Client: An aspartate on a loop of my target, a Rieske domain-containing protein, sits among tyrosine, leucine and arginine side chains of my starting nanobody.

The target is: MNELEIDLGSLDDFTTFPTEVTLELTPYWLVRTSEGGFRLLMAICPHAGGEIRPLNDVLFCPLHFWTFDAETGICLNDSDECLVQRKVSVRDNHLYAAGSID

The starting nanobody is: EVQLVESGGGVVQPGGSLRLSCAASGFWPDIIVLYWYRQAAGIERELIARIFSNGRTKYVDSVKGRFTISRDNSENTMYLQMNSLRAEDTGLYYCAAISRDLELGDVELYWGQGTLVTVSS

Folding the sequences together gives this model.
């Protein structure tokens, strides 16, 4: 473990998904992937900076209704766009966010 | 008053086909996503397909290649073409929609009441 990772806390504390996590004053949605992994999707729309919120299996920006897949963060309106995201790993029953943004 | 109404369910033999319809009645200012869900007895309702307003689709693996979701150009009716049906496809099929709600100034998820599909040999 040689990279700057951020400890999100015990896995046992994350019982519902998506759940909101704030890192470095920035809100993210913590989601589960279909492979059993985890991902942080920034809750700020890349188009106009609106607040992203979940509904069903998508995330919505209310400003221009940009819509994102809630697992991948890929924009359904324009597949060349996606939410800023961080990789998450599980270690010693804790979740760790990568220090770099993908 | 807005409503989603499913139709086209019935009894069919394995390997057969059915076409489900979902009619959106009432005033719908902006339908963003349309869904098909199904629920087998004793199991939680599961998403099986969705279609985004621009026609982009997603399917769960168990139905890929057998089911096709589509939408009428008038945008008031959605379809699910189900081919090569199997016993495990038996269940109650629901449509759902995410749409703007102009009164609330936000988006909401709406559900139909379901149509029963029975695949029996």
């Amino acid at each position: 473990m040689n990279e700057l990772e951020i400890d999100l806390g015990s896995l046992d504390d994350f019982t519902t998904f998506p759940t909101e996590v704030t890192l470095e004053l920035t809100p993210y949605w913590l989601v589960r992937t279909s492979e059993g992994g985890f991902r942080l999707l920034m809750a700020i729309c890349p188009h106009a900076g609106g607040e992203i919120r979940p509904l069903n299996d998508v995330l919505f920006c209310p400003l221009h209704f940009w819509t994102f897949d809630a697992e991948t963060g890929i924009c359904l309106n324009d597949s060349d766009e996606c939410l800023v995201q961080r990789k998450v790993s599980v270690r010693d029953n804790h979740l760790y966010a990568a220090g770099s943004i993908d | 008053e807005v409503q989603l109404v499913e139709s086209g369910g019935g009894v069919v033999q394995p390997g057969g086909s059915l076409r489900l319809s979902c009619a959106a009645s009432g005033f719908w200012p902006d339908i963003i996503v349309l869904y098909w869900y199904r629920q087998a007895a004793g199991i939680e309702r599961e998403l099986i397909a969705r279609i985004f307003s621009n026609g982009r689709t997603k399917y769960v693996d168990s139905v890929k290649g057998r089911f096709t979701i589509s939408r009428d150009n008038s945008e008031n009716t959605m379809y699910l073409q189900m081919n090569s049906l199997r016993a495990e496809d038996t269940g109650l099929y629901y449509c759902a929609a995410i749409s703007r709600d102009l009164e609330l100034g936000d988006v909401e998820l709406y559900w139909g009441q379901g149509t029963l599909v029975t695949v029996s040999s």

How do the two meet?

Consultant: Every structure and binding outcome here is predicted rather than measured. Numbering runs sequentially along each chain, without an antibody scheme. Your aspartate is target D57, which touches binder Y35, L47 and R50 and lies near target D69. The site also offers a hydrophobic patch of L55, F60 and F65, facing the binder's CDR3, and a loop around L76, facing CDR2.

Client: Taking that design as the baseline, is binding gained or reduced with R50W and I98Y?

Consultant: Reduced, by prediction. In the baseline, R50 in CDR2 forms salt bridges with target D57 and D69, while I98 in CDR3 rests against target L55. The variant has no reliable pose. Tryptophan cannot supply the positive charge and tyrosine may crowd L55, but either mutation could be responsible.

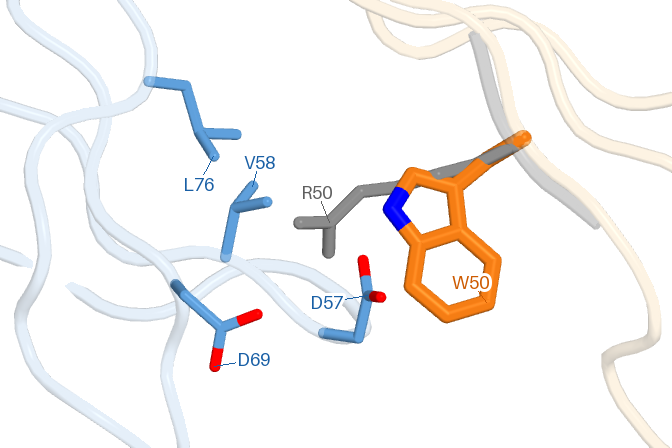
R50W is laid onto the baseline pose near target D57, D69 and L76, with the old side chain gray, the new one orange and target residues blue. Throughout, dashed lines are the polar contacts of just the one model drawn; some don't hold up in repeat predictions, and the text doesn't count them.

Client: Is binding enhanced by the variant with R50N and R56S?

Consultant: No, predicted binding is diminished. R56, also in CDR2, normally hydrogen-bonds to the backbone of target L76 and touches target S79. The new contacts are uncertain. Removing positive charge near an acidic patch is a plausible cost, and the loss of R50 is common to this trial and the previous one.

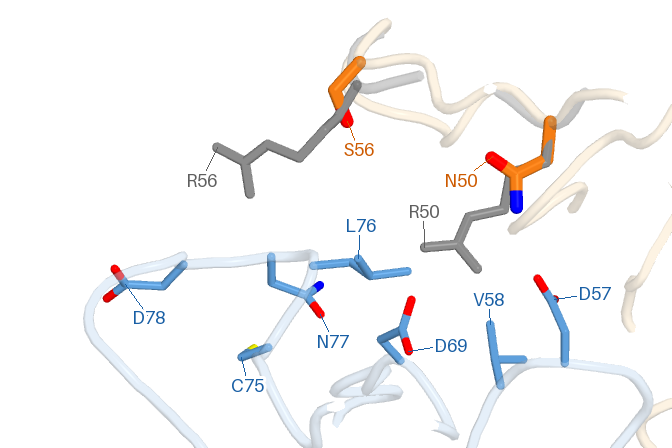
R50N and R56S are overlaid on the baseline pose beside target D57, D69 and L76.

Client: Explain what V107M does to binding.

Consultant: It enhances predicted binding and joins the baseline. Valine at this CDR3 position touches target L55, F60 and F65. Methionine keeps only the phenylalanines, and binder I32 loses its contact with F60, so the contacts alone do not explain the gain. Perhaps the flexible, sulfur-containing chain fits the aromatic rings better than a branched valine.

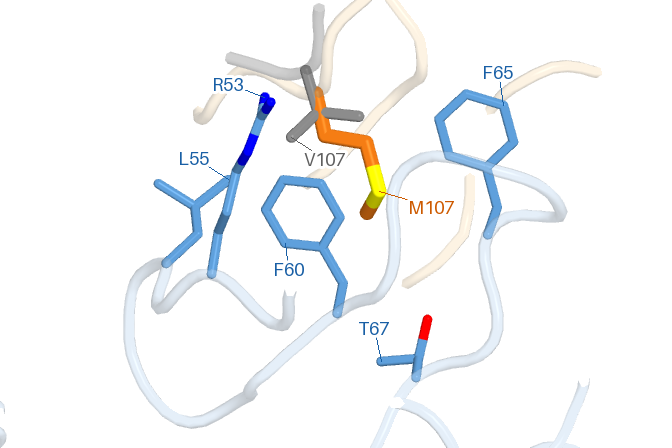
V107M is shown with target L55, F60 and F65.

Client: Is binding gained or reduced with N54A?

Consultant: Greatly reduced, in the prediction. N54 in CDR2 hydrogen-bonds to the backbone of target L76, and the alanine variant cannot be placed with confidence. A methyl side chain makes no hydrogen bond, so the mutation may loosen CDR2 from that loop.

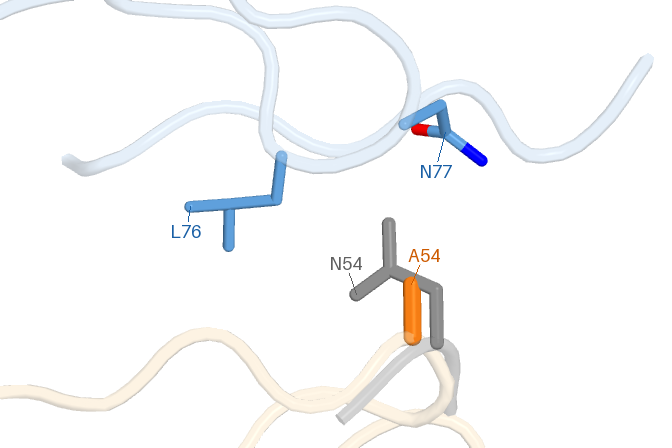
N54A is shown beside target L76 and N77.

Client: Does combining Y35V with R100F enhance binding?

Consultant: No, computed binding is sharply diminished. Y35 in CDR1 lies against target N56 and D57 and hydrogen-bonds to D57, while R100 in CDR3 leans on target F65. No dependable pose emerges for the variant. Valine lacks tyrosine's reach and hydroxyl, and phenylalanine lacks arginine's flexibility, though this trial cannot separate their effects.

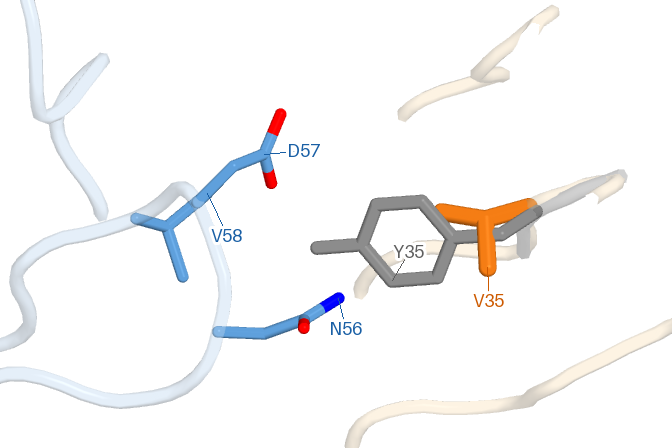
Y35V is superimposed on the baseline pose near target N56, D57 and V58.

Client: What do V33I and S53N do to binding?

Consultant: They enhance modelled binding, and both enter the baseline alongside M107. V33 in CDR1 has no steady contact, whereas the longer isoleucine reaches target V58. Position 53 in CDR2 makes no lasting contact as either serine or asparagine. The added hydrophobic contact is an appealing explanation, but an indirect contribution from N53 remains possible.

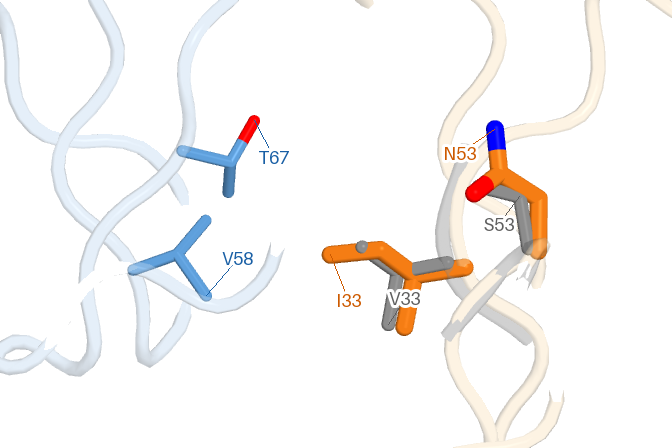
V33I and S53N are shown with target V58 and T67.

Client: Is binding gained or reduced with K58Q and I98W?

Consultant: Much reduced, by prediction. In this baseline, K58 in CDR2 forms salt bridges with target D69 and E71, and binder I98 still meets target L55. The variant's placement is unresolved. Neutral glutamine gives up the charge pairing, and tryptophan may be too bulky beside L55. Either could account for the drop.

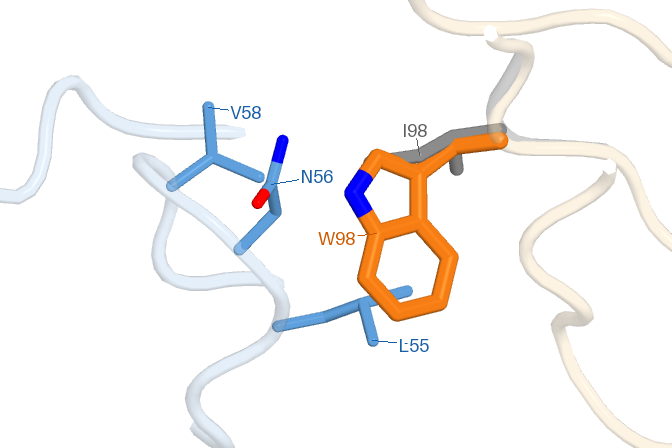
I98W is laid onto the baseline pose near target L55, N56 and V58.

Client: Is binding enhanced by Y35V together with N54S?

Consultant: No, it is predicted to fall steeply. In the baseline, binder Y35 hydrogen-bonds to target N56 and D57, and binder N54 to the backbone of target L76. The shorter replacements may be unable to span those gaps, although there is no trustworthy pose to check. Y35V again has a partner, so its own cost is unknown.

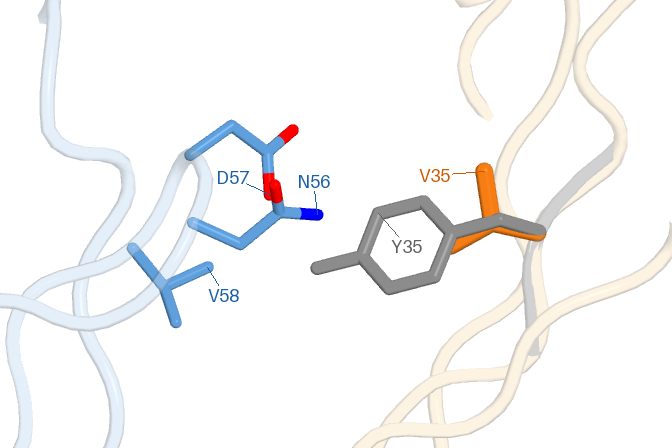
Y35V is overlaid on the baseline pose beside target N56, D57 and V58.

Client: Explain what R100F and L109S do to binding.

Consultant: They severely impair predicted binding. Both sit in CDR3, where R100 contacts target F65 and L109 contacts target N56. Where the replacements settle is unclear. Serine offers much less packing surface than leucine, and an aromatic ring near F65 apparently does not guarantee a good fit.

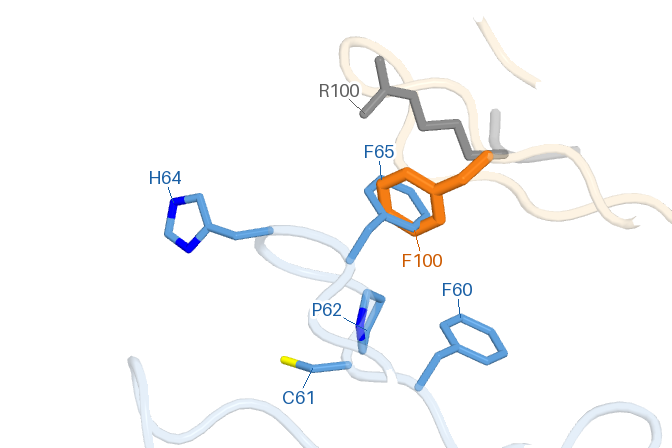
R100F is set onto the baseline pose near target F60, P62 and F65.

Client: With F52L and L109K, is binding gained or reduced?

Consultant: Reduced by a wide margin, as computed. F52 in CDR2 lies across target T67, L76 and N77, and binder L109 against target N56. The variant yields no convincing complex. Leucine may cover less of that surface than a flat ring, while lysine brings a charge to a previously nonpolar position.

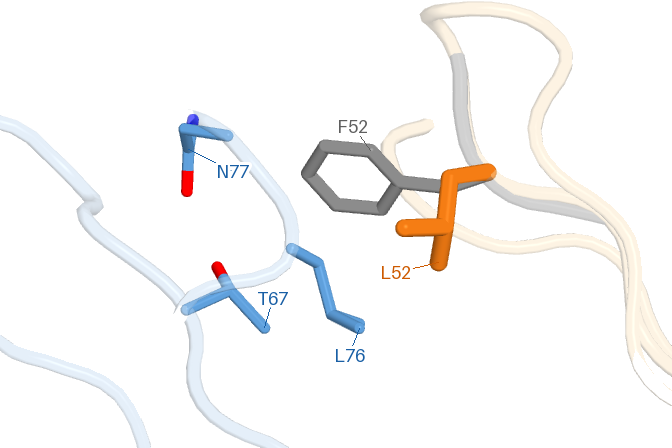
F52L is superimposed on the baseline pose with target T67, L76 and N77.

Client: Does N54A enhance binding now that the baseline carries I33 and N53?

Consultant: No, predicted binding is diminished, though less severely than before. This time there is a pose to read: the hydrogen bond to the backbone of target L76 is gone, and alanine makes no steady contact in its place. A loss from the same lone mutation in two backgrounds suggests that this bond matters.

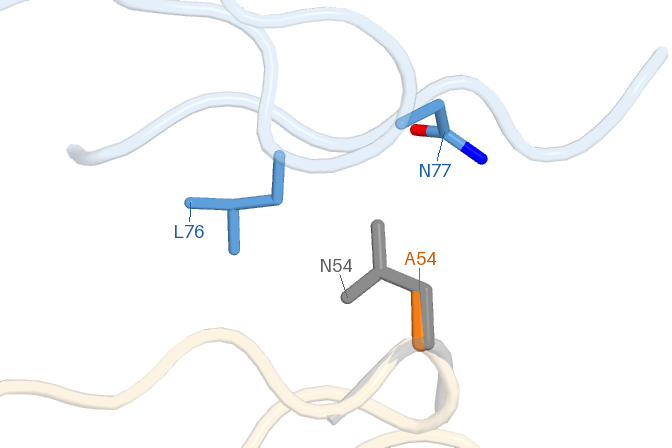
N54A is shown next to target L76 and N77.

Client: What do the reversions N53S and M107V do to binding?

Consultant: They greatly impair modelled binding. Binder N53 has no steady contact, binder M107 rests on target F60 and F65, and the reverted design has no reliable placement. That fits the earlier advantage of methionine, though N53 may also count. I33 alone does not preserve the gains.

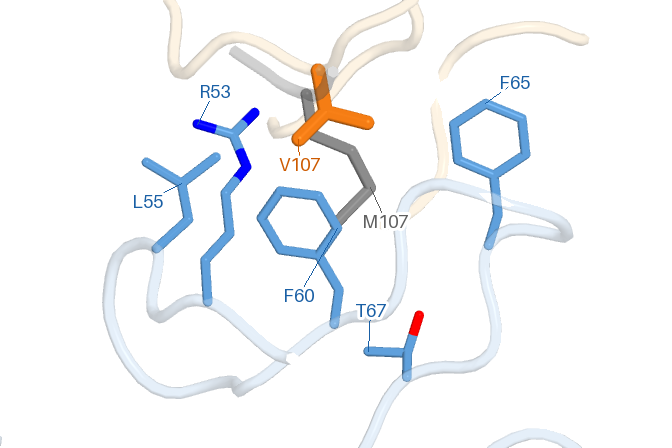
M107V is shown with target L55, F60 and F65.

Client: Is binding gained or reduced with I32M and S99Q?

Consultant: Gained, by prediction, and both are carried into the baseline. I32 in CDR1 has no steady contact by now, and methionine only grazes target F65. Position 99 in CDR3 has no lasting contact before or after. So little contact hardly explains the gain; an effect on the shape of the binder's loops is one possibility.

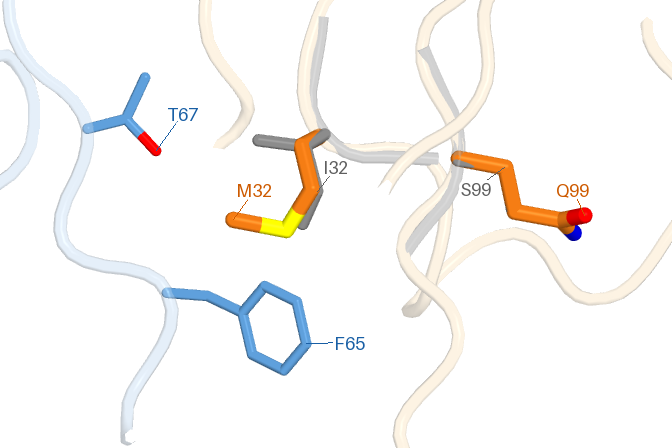
I32M and S99Q are shown with target F65 and T67.

Client: Is binding enhanced by the F52I and R56K variant?

Consultant: No, computed binding is diminished. Isoleucine keeps target L76 but loses T67 and N77. Lysine loses arginine's bond to the L76 backbone and merely brushes target C75, L76 and S79. Elsewhere, target R53 trades a hydrogen bond with the backbone of binder G105 for a salt bridge with binder D106, and binder M107 reaches target L55. Those additions seem not to offset the looser CDR2 contact.

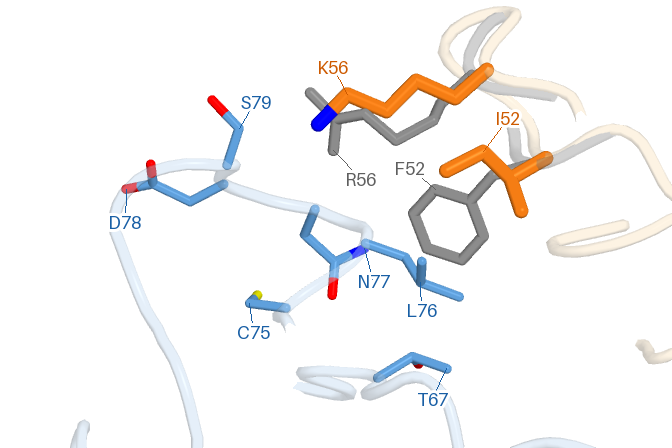
F52I and R56K are shown with target T67, L76, N77 and S79.

Client: Explain what F52Y and R56S do to binding.

Consultant: They impair predicted binding. Tyrosine retains the ring's contacts with target T67, L76 and N77 and adds a hydrogen bond to N77. Serine only skims L76, giving up the backbone bond and the contact with target S79. The new hydrogen bond may not repay the cost of stripping water from the hydroxyl, or serine may be too small.

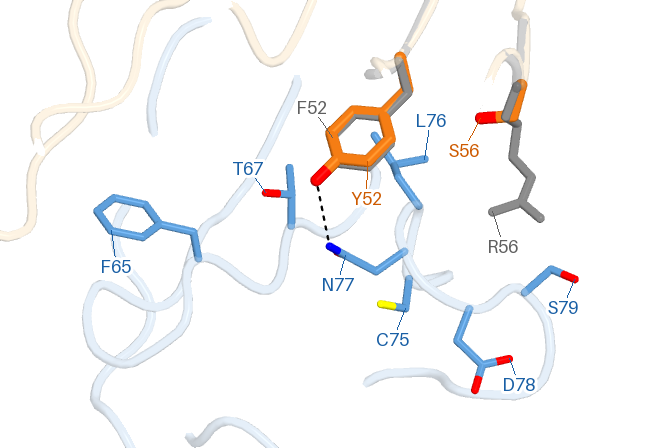
F52Y and R56S are shown beside target T67, L76, N77 and S79.

Client: Is binding gained or reduced with D106Q and M107Y?

Consultant: Heavily reduced, in the prediction. In the baseline's CDR3, D106 just brushes target F60 and F65, while M107 sits against both rings. The variant cannot be positioned reliably. A rigid tyrosine may not fit where methionine can bend, and glutamine removes a negative charge that pairs with target R53 in some poses. Neither mutation can be singled out.

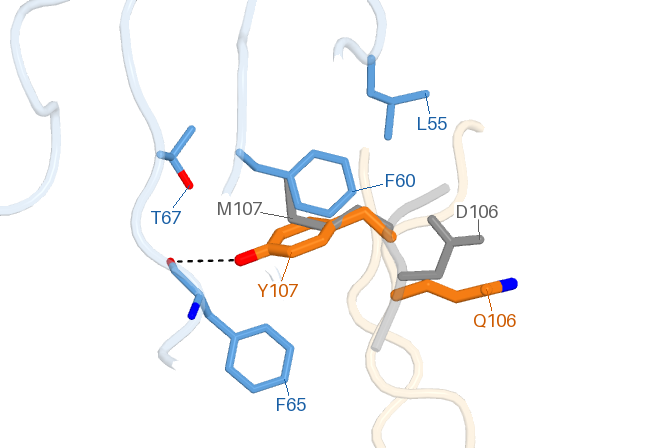
M107Y and D106Q are shown with target L55, F60 and F65.

Client: Is binding enhanced by R56I alone?

Consultant: No, predicted binding is essentially unaltered, and the baseline keeps R56. Isoleucine makes only glancing contact with target L76, losing the backbone bond and target S79, so those interactions appear dispensable. This points toward binder position 52 in the trials that changed both 52 and 56, although lysine and serine at 56 need not behave like isoleucine.

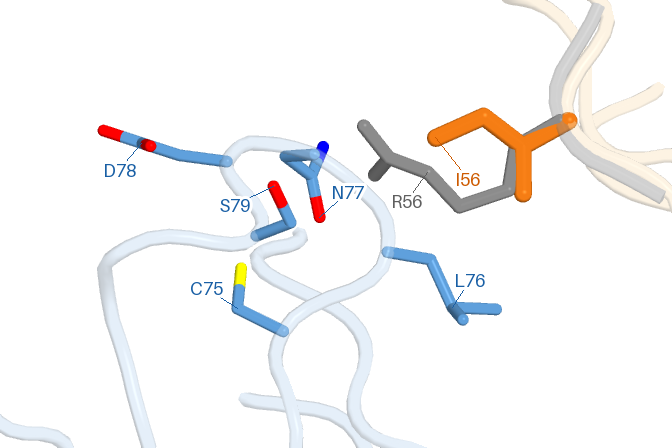
R56I is shown beside target L76, N77 and S79.

Client: Which design comes out best overall?

Consultant: The one carrying I32M, V33I, S53N, S99Q and V107M. It is predicted to bind far better than the starting nanobody, with moderate confidence in the modelled interface.

Its sequence is: EVQLVESGGGVVQPGGSLRLSCAASGFWPDIMILYWYRQAAGIERELIARIFNNGRTKYVDSVKGRFTISRDNSENTMYLQMNSLRAEDTGLYYCAAIQRDLELGDMELYWGQGTLVTVSS

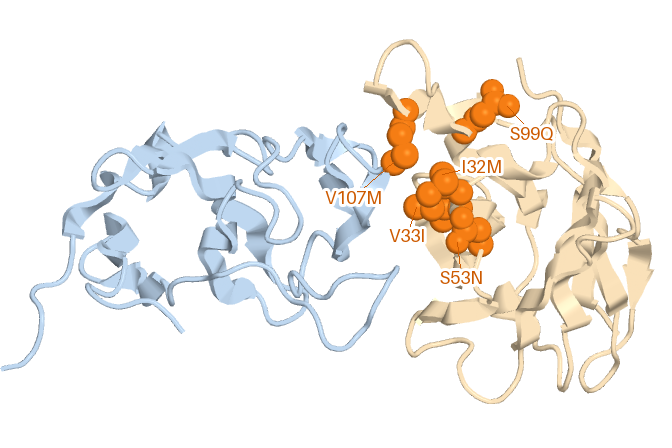
The whole final complex is shown with the target pale blue, the binder pale orange and the side chains that differ from the start as orange spheres.

Client: What does this target want from a binder?

Consultant: The predictions favor positive charge at binder positions 50 and 58, facing target D57, D69 and E71. They favor tyrosines at binder 35 and 37 that hydrogen-bond to the target's loop at N56 and D57, with binder L109 alongside. Against the target's L76 loop, they prefer phenylalanine at binder 52 and an asparagine at 54 that can reach the backbone, while 56 accepts isoleucine as readily as arginine. On the hydrophobic side, they favor a flexible methionine at binder 107 over target F60 and F65, arginine at binder 100 beside F65, and isoleucines at binder 33 and 98 against target V58 and L55.

Binder N54 and M107 have the clearest support, since each position is changed alone. Most of the rest comes from paired mutations, and Y37 rests on its contacts only. With that caution, the predictions argue against neutralizing binder positions 50 or 58, shortening 35 or 54, making 109 polar, or putting aromatic rings at 98, 100 or 107.